The target is a pyridoxamine 5'-phosphate oxidase N-terminal domain-containing protein from Clostridium, possibly just one domain of it: MDICKYRKLYTNEITSIINTKKICNLGSINSGVADITPMWYIFESDNDNNLSFYFINMNDEVNLKNLKETDKVCIAFENYILDFYMGAYQSVTAHGTVHLVTDFSEKEYILGKFRKKYSIEECQKKTSGFTYIKVFIDDISGRQY

The starting design is a 70-residue minibinder: QKREARIYKAAMRASAKAEHQLDILEFLIKYFEKNGLDGKAVKALKKEYRRLEKRSEALQKIILSLLKNN

Computed backbone of the complex, before any changes:
């Protein structure tokens, strides 16, 4: 009798989960301690199927001063579905490398995406006060139990 | 400034919790409907879903207000 079984999720299942959620869990290292922070995010795939997340660090939710310690982060999602009338639990875990976005045009692109996804109709008066983060995904996987 | 940052962080965490609860409620409603279970329970779950939806919308407005007033 198998008590705990899982299968690996296909890439399209992973991207479907990521594209339907409003909030992810961002794991980072802050002064040698792991932090988990709920974040709004933008997820994109480029023409070569490279995966990236964007974040806007609006109130120092993530301590960026410690990127010298490590630039590695974890991004996690949970999902609940019906599979042939049975409930199933899905998880997605991504590992990536943090880069600060410094280019103004790229910052405007990211902010535009956040405005559209989160229905932010009015601009911040001063976008230069925010820190923009791009996470290049090094690996990503998902499980269904 | 630090007070507003604390309120923003709390609102974001509350929003995350509300969204998670909405996901669970949506799943339970679908599960009961698909399996032909207890219509009274489904009606109660749908009522709670609508209440939590309004709460999630209010939290998002608070978050946006904190960003707008900077």

The site mixes greasy and aromatic side chains, including the target's P38, W40, M58, Y80, L82 and F130, with charged ones such as K21 and K22. The binder's first helix runs from the target's M58 to its Y85, while its second lies against W40, I120 and F130. All structures and binding effects here come from computation, not experiment.

The starting design is our current lead, and the first mutant makes Y8→F and F27→L. Y8 rests against the target's M58, N59 and E61, hydrogen-bonding to E61, while F27 covers the target's Y80, I81, L82 and G87. With these mutations, predicted binding weakens. The mutant cannot be placed reliably, so its contacts are unknown. Losing either the hydroxyl or the broad ring could be responsible.

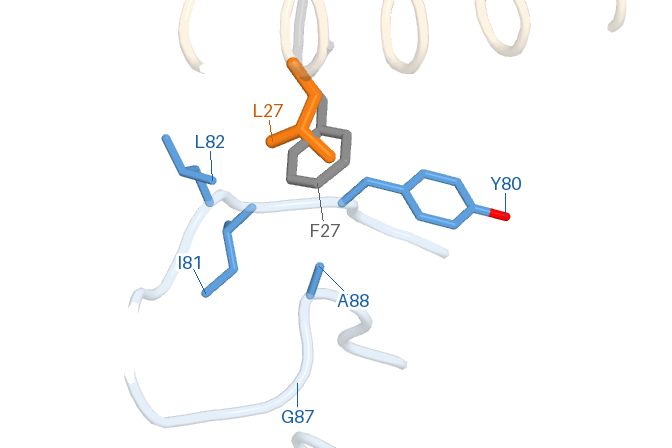
F27→L beside the target's Y80, I81, L82 and G87, with the old side chain gray, the new one orange and target residues blue. Throughout, dashed lines are the polar contacts of just the one model drawn; the text follows the consensus of the predictions, so the two can differ.

Next come Q60→L and L67→I. Q60 touches the target's W40 and hydrogen-bonds to its Y118 backbone; L67 meets the target's M58 and F130. After these changes, the binder shows a large loss in predicted affinity. Its position is uncertain, but a leucine side chain cannot make glutamine's hydrogen bond, which may matter.

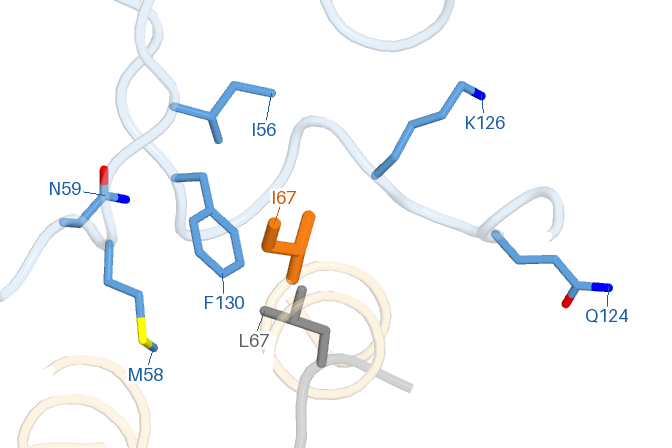
L67→I near the target's M58, N59 and F130.

R13→Y and S15→D both alter the first helix, where R13 leans on the target's P38 and S15 grazes its I23. Make this pair, and modelled binding goes down sharply, with no dependable binding arrangement. Tyrosine may be too rigid to replace arginine, or aspartate, a poor helix former, may be unwelcome beside a greasy residue.

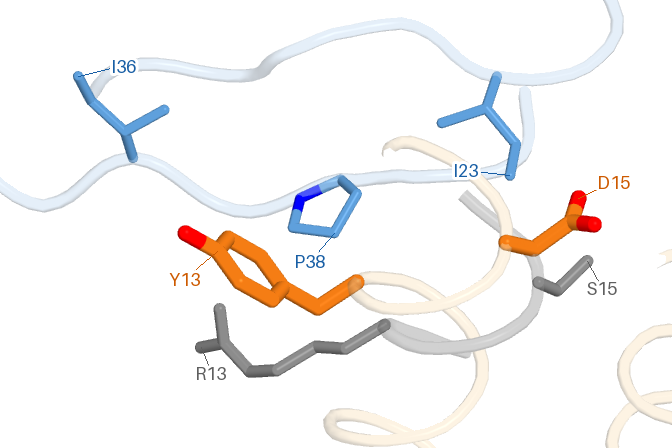
R13→Y and S15→D with the target's I23, I36 and P38.

Another mutant pairs S15→D, again at the edge of the target's I23, with N35→Y. N35 hydrogen-bonds to the backbone of the target's Y85. Predicted binding is impaired. The new contacts are unresolved, though swapping a small amide for a bulky ring probably sacrifices that bond.

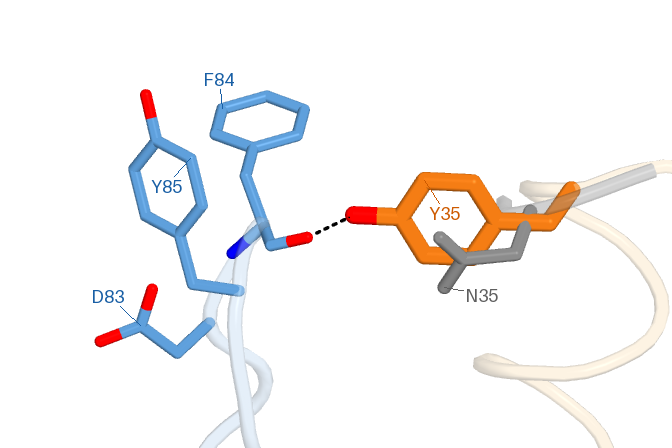
N35→Y beside the target's D83, F84 and Y85.

D23→N and L67→R each change a charge. D23 forms a salt bridge with the target's K21, and L67 lies on its M58 and F130. Against the current lead, this mutant is expected to bind far more weakly. It has no trustworthy placement, but neutralizing a salt bridge and putting a charge on a hydrophobic patch are both plausible costs.

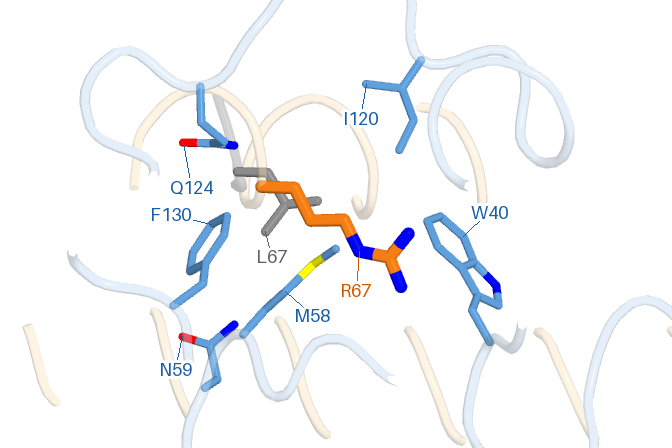
L67→R laid onto the earlier design's pose, near the target's W40, M58 and F130.

R13→L and I24→V shorten the side chains touching the target's P38 and Y80, respectively. When both are applied, modelled binding weakens greatly. Where the mutant sits is unclear. Tyrosine at 13 also came with a loss, hinting that arginine's long, flexible chain is useful, though neither replacement is tested alone.

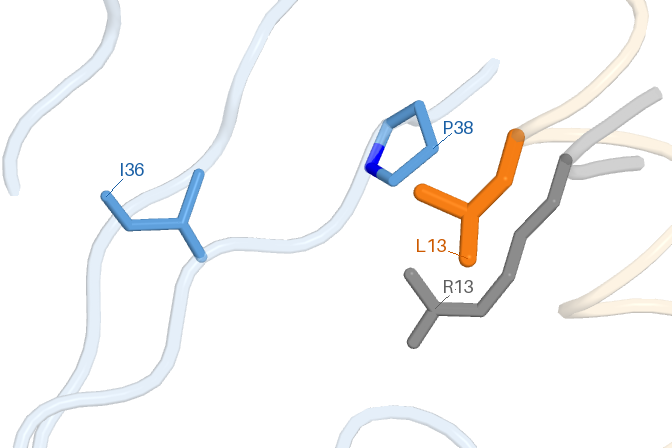
R13→L near the target's I36 and P38.

M12→Y and Q60→M change two neighbors of the target's W40, with Q60 also bonding to the target's Y118 backbone. The result is a steep fall in computed affinity, without a reliable picture of the complex. Methionine, like leucine, lacks a donor for that hydrogen bond, and tyrosine may crowd a space that suits flexible M12.

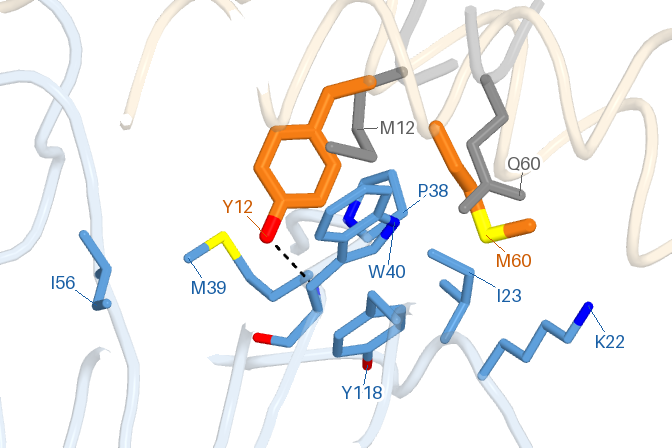
M12→Y and Q60→M around the target's P38, W40 and Y118.

Y8→W and L67→W put tryptophans on either side of the target's M58. The original Y8 also reaches the target's N59 and E61, and L67 its F130. With these rings in, predicted binding goes down. The fit is undetermined; the extra bulk may simply be hard to accommodate.

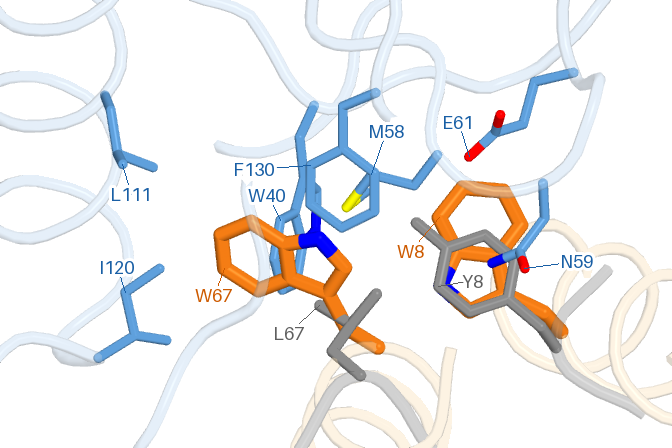
Y8→W and L67→W among the target's W40, M58, E61 and F130.

D23→E lengthens the acid paired with the target's K21, while L67→I reshapes the side chain on its M58 and F130. Modelled binding is severely impaired. Both swaps are chemically conservative, and with no secure placement, contacts cannot explain the loss.

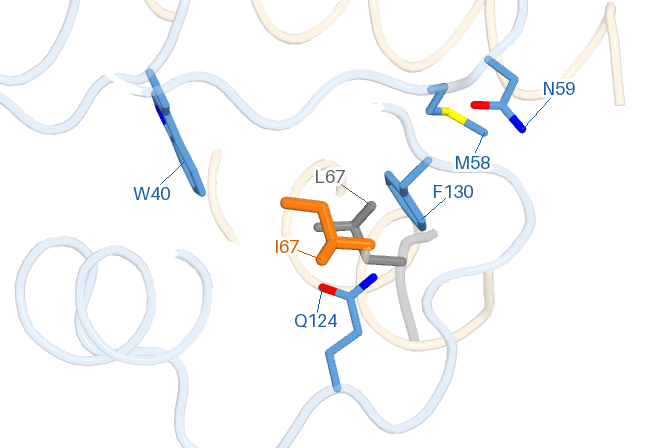
L67→I with the target's W40, M58 and F130.

Now take I24→V with L64→A. I24 touches the target's Y80, and L64 sits against its W40 and I120. This mutant is predicted to bind far tighter, and it becomes the current lead.

V24 keeps the target's Y80, while A64 keeps I120 and gives up W40. Other binder residues gain partners: M12 reaches the target's P38, L67 its I120 and K68 its E121. Removing bulk at 64 may let the second helix settle more snugly. Still, the valine could contribute too, despite its earlier appearance in a losing pair.

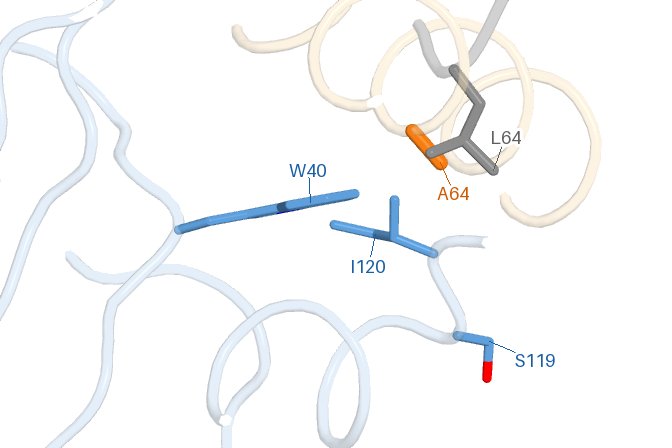
L64→A beside the target's W40, S119 and I120.

On this background come M12→F and F27→Y. M12 nestles among the target's P38, M39 and W40, and F27 spans its Y80, I81, L82 and G87. When these are applied, predicted binding weakens drastically, and the mutant's position is uncertain. A ring at 12 has again accompanied a loss, suggesting limited room, though the added hydroxyl at 27 may also fit poorly in hydrophobic surroundings.

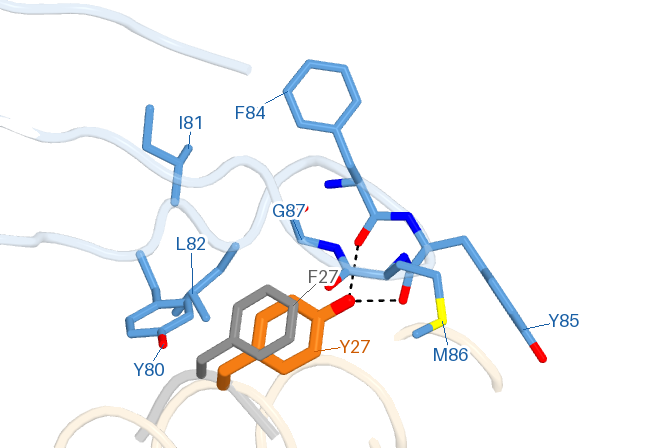
F27→Y beside the target's Y80, I81, L82 and G87.

E4→R and L66→Q replace residues that both touch the target's M58. Afterward, the binder shows a loss in computed affinity.

R4 finds no lasting partner, and Q66 only brushes the target's M58 and F130. Y8 regains its hydrogen bond to the target's E61, and E19 and Q60 nestle against its K22 and Y118, but L67 loses the target's W40 and K68 its E121. Poorer coverage of M58 and a shifted second helix may outweigh the gains.

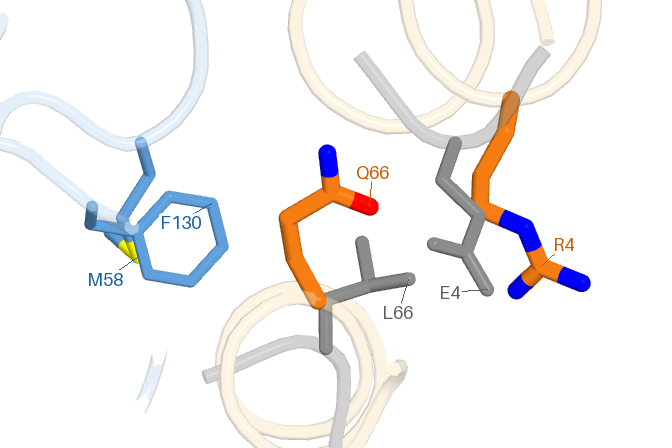
E4→R and L66→Q near the target's M58 and F130.

A64→E and N70→S act toward the binder's tail. A64 touches the target's I120, while N70 skims the target loop from Q124 to S128. Make these changes, and predicted binding plunges. No arrangement is well supported, but a longer, charged side chain seems ill suited to a hydrophobic spot where alanine fits.

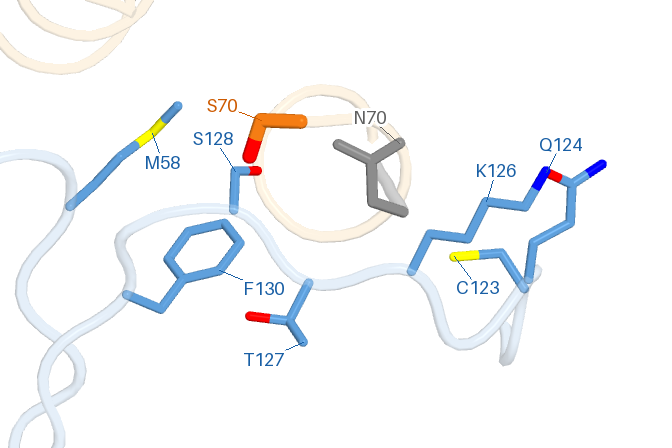
N70→S laid onto the earlier design's pose, near the target's Q124, K126, T127 and S128.

At the other end, E4→L and A5→T replace residues touching the target's M58 and N59, respectively. Modelled binding is impaired. Both new side chains merely graze M58, so the added hydrophobic surface seems to buy little. Threonine, which branches close to the backbone, may also unsettle the helix.

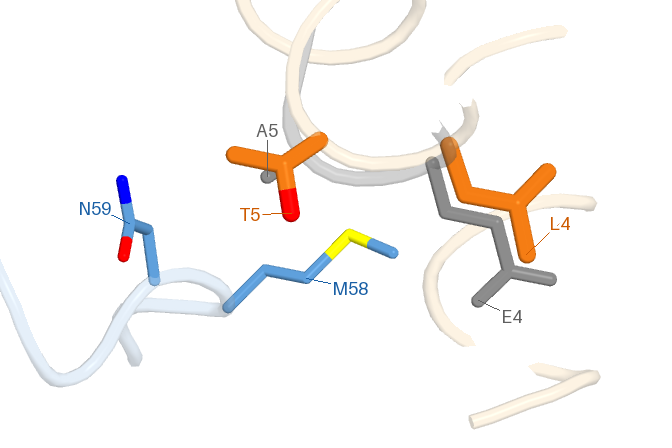
E4→L and A5→T beside the target's M58 and N59.

D23→E and A64→V enlarge the residues that meet the target's K21 and I120. Versus the current lead, the mutant is expected to bind much more weakly.

E23 keeps the salt bridge, and V64 touches the target's W40 as well as I120. However, V24 loses the target's Y80, L67 its I120 and K68 its E121. The last two contacts arrived with A64, supporting the idea that bulk here props the helix away, although the longer acid could share the blame.

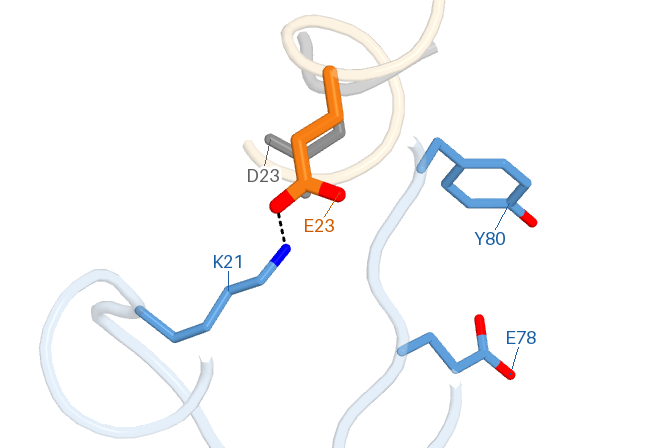
D23→E with the target's K21, E78 and Y80.

R13→L returns with S15→T. R13 still rests on the target's P38, and S15 lightly touches its I23. With this pair, predicted binding weakens dramatically, leaving no dependable view of the interface. Every replacement of R13 has come with a large loss, so it is a reasonable suspect, but threonine's branching could also hurt.

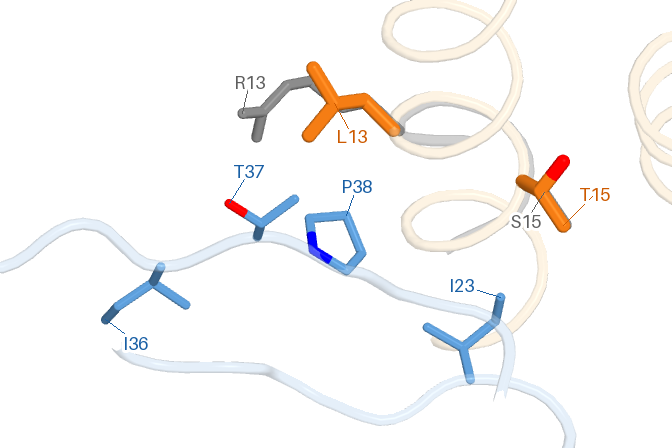
R13→L and S15→T near the target's I23, I36 and P38.

Next are Q60→H and K68→A. In the current lead, Q60 touches the target's W40 and hydrogen-bonds to its K22, while K68 forms a salt bridge with its E121. The binder shows a gain in predicted affinity, and both mutations carry forward.

H60 keeps those contacts, lies against the target's Y118 and hydrogen-bonds to its backbone. E19 also draws against the target's K22. A68 gives up the salt bridge, only brushing the target's I120, E121 and C123, and A64 loses I120. Histidine probably suits this spot because, unlike leucine or methionine, it offers both a flat ring and hydrogen bonding, though its effect cannot be separated from alanine's.

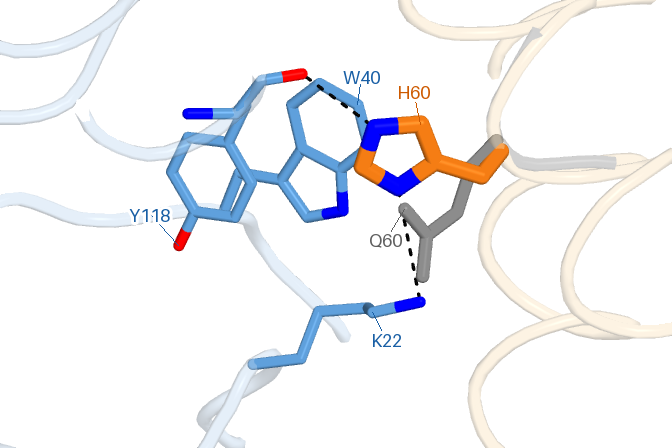
Q60→H among the target's K22, W40 and Y118.

Then come F32→L and L67→I. F32 has no consistent contact with the target, while L67 now sits against the target's W40, I120 and F130. Make these mutations, and computed binding goes up, giving a new current lead.

L32 stays off the interface, and I67 keeps leucine's partners. A5 gains the target's M58 and Y8 its F130, while F27 trades the target's A88 for G87. These shifts suggest a subtle repositioning but do not explain the gain. Isoleucine at 67 appeared in two losing pairs earlier, so its value may depend on the background, or its companion mutations may decide the outcome.

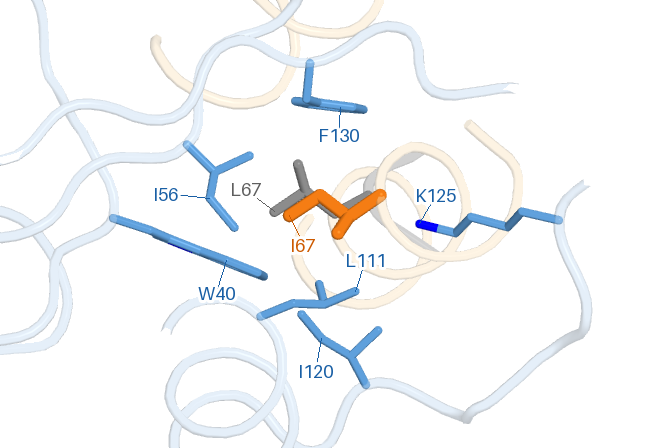
L67→I among the target's W40, I120 and F130.

That mutant is the best design overall. It carries I24→V, F32→L, Q60→H, L64→A, L67→I and K68→A, has a confidently modelled interface, and is predicted to bind far better than the start: QKREARIYKAAMRASAKAEHQLDVLEFLIKYLEKNGLDGKAVKALKKEYRRLEKRSEALHKIIASLIANN

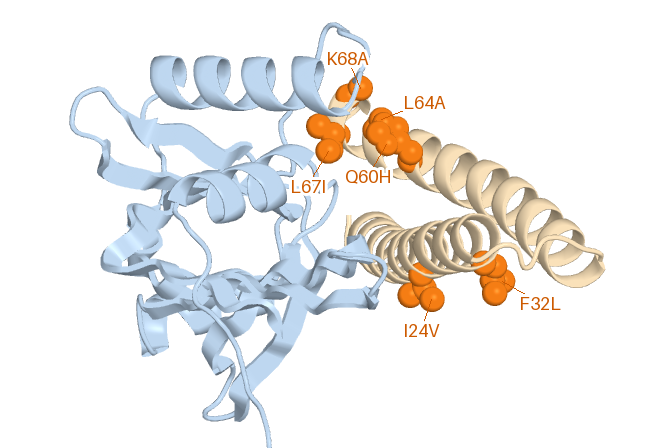
The whole final complex, with the target pale blue, the binder pale orange and side chains that differ from the start as orange spheres.

For this target, the predictions favor a close hydrophobic fit supported by well-placed polar groups. On the first helix, that means Y8 against the target's M58 and F130, flexible M12 by its P38 and W40, and R13 and small A16 over P38. H20, V24, F27 and Y31 cover the target's stretch around Y80 and L82, while the acids E19 and D23 pair with its K22 and K21.

On the second helix, the predictions favor a hydrogen-bonding ring at 60, between the target's K22, W40 and Y118, and a small residue at 64. Medium-sized hydrophobic side chains suit 63 and 67, both against the target's W40, with 67 also reaching its I120 and F130.

They disfavor aromatics at 12, replacing R13 or D23, purely greasy residues at 60, extra bulk at 64, and arginine or tryptophan at 67. Since mutations always came in pairs, each preference is an inference. The broadest hint is that making room can help the modelled fit more than adding a larger side chain.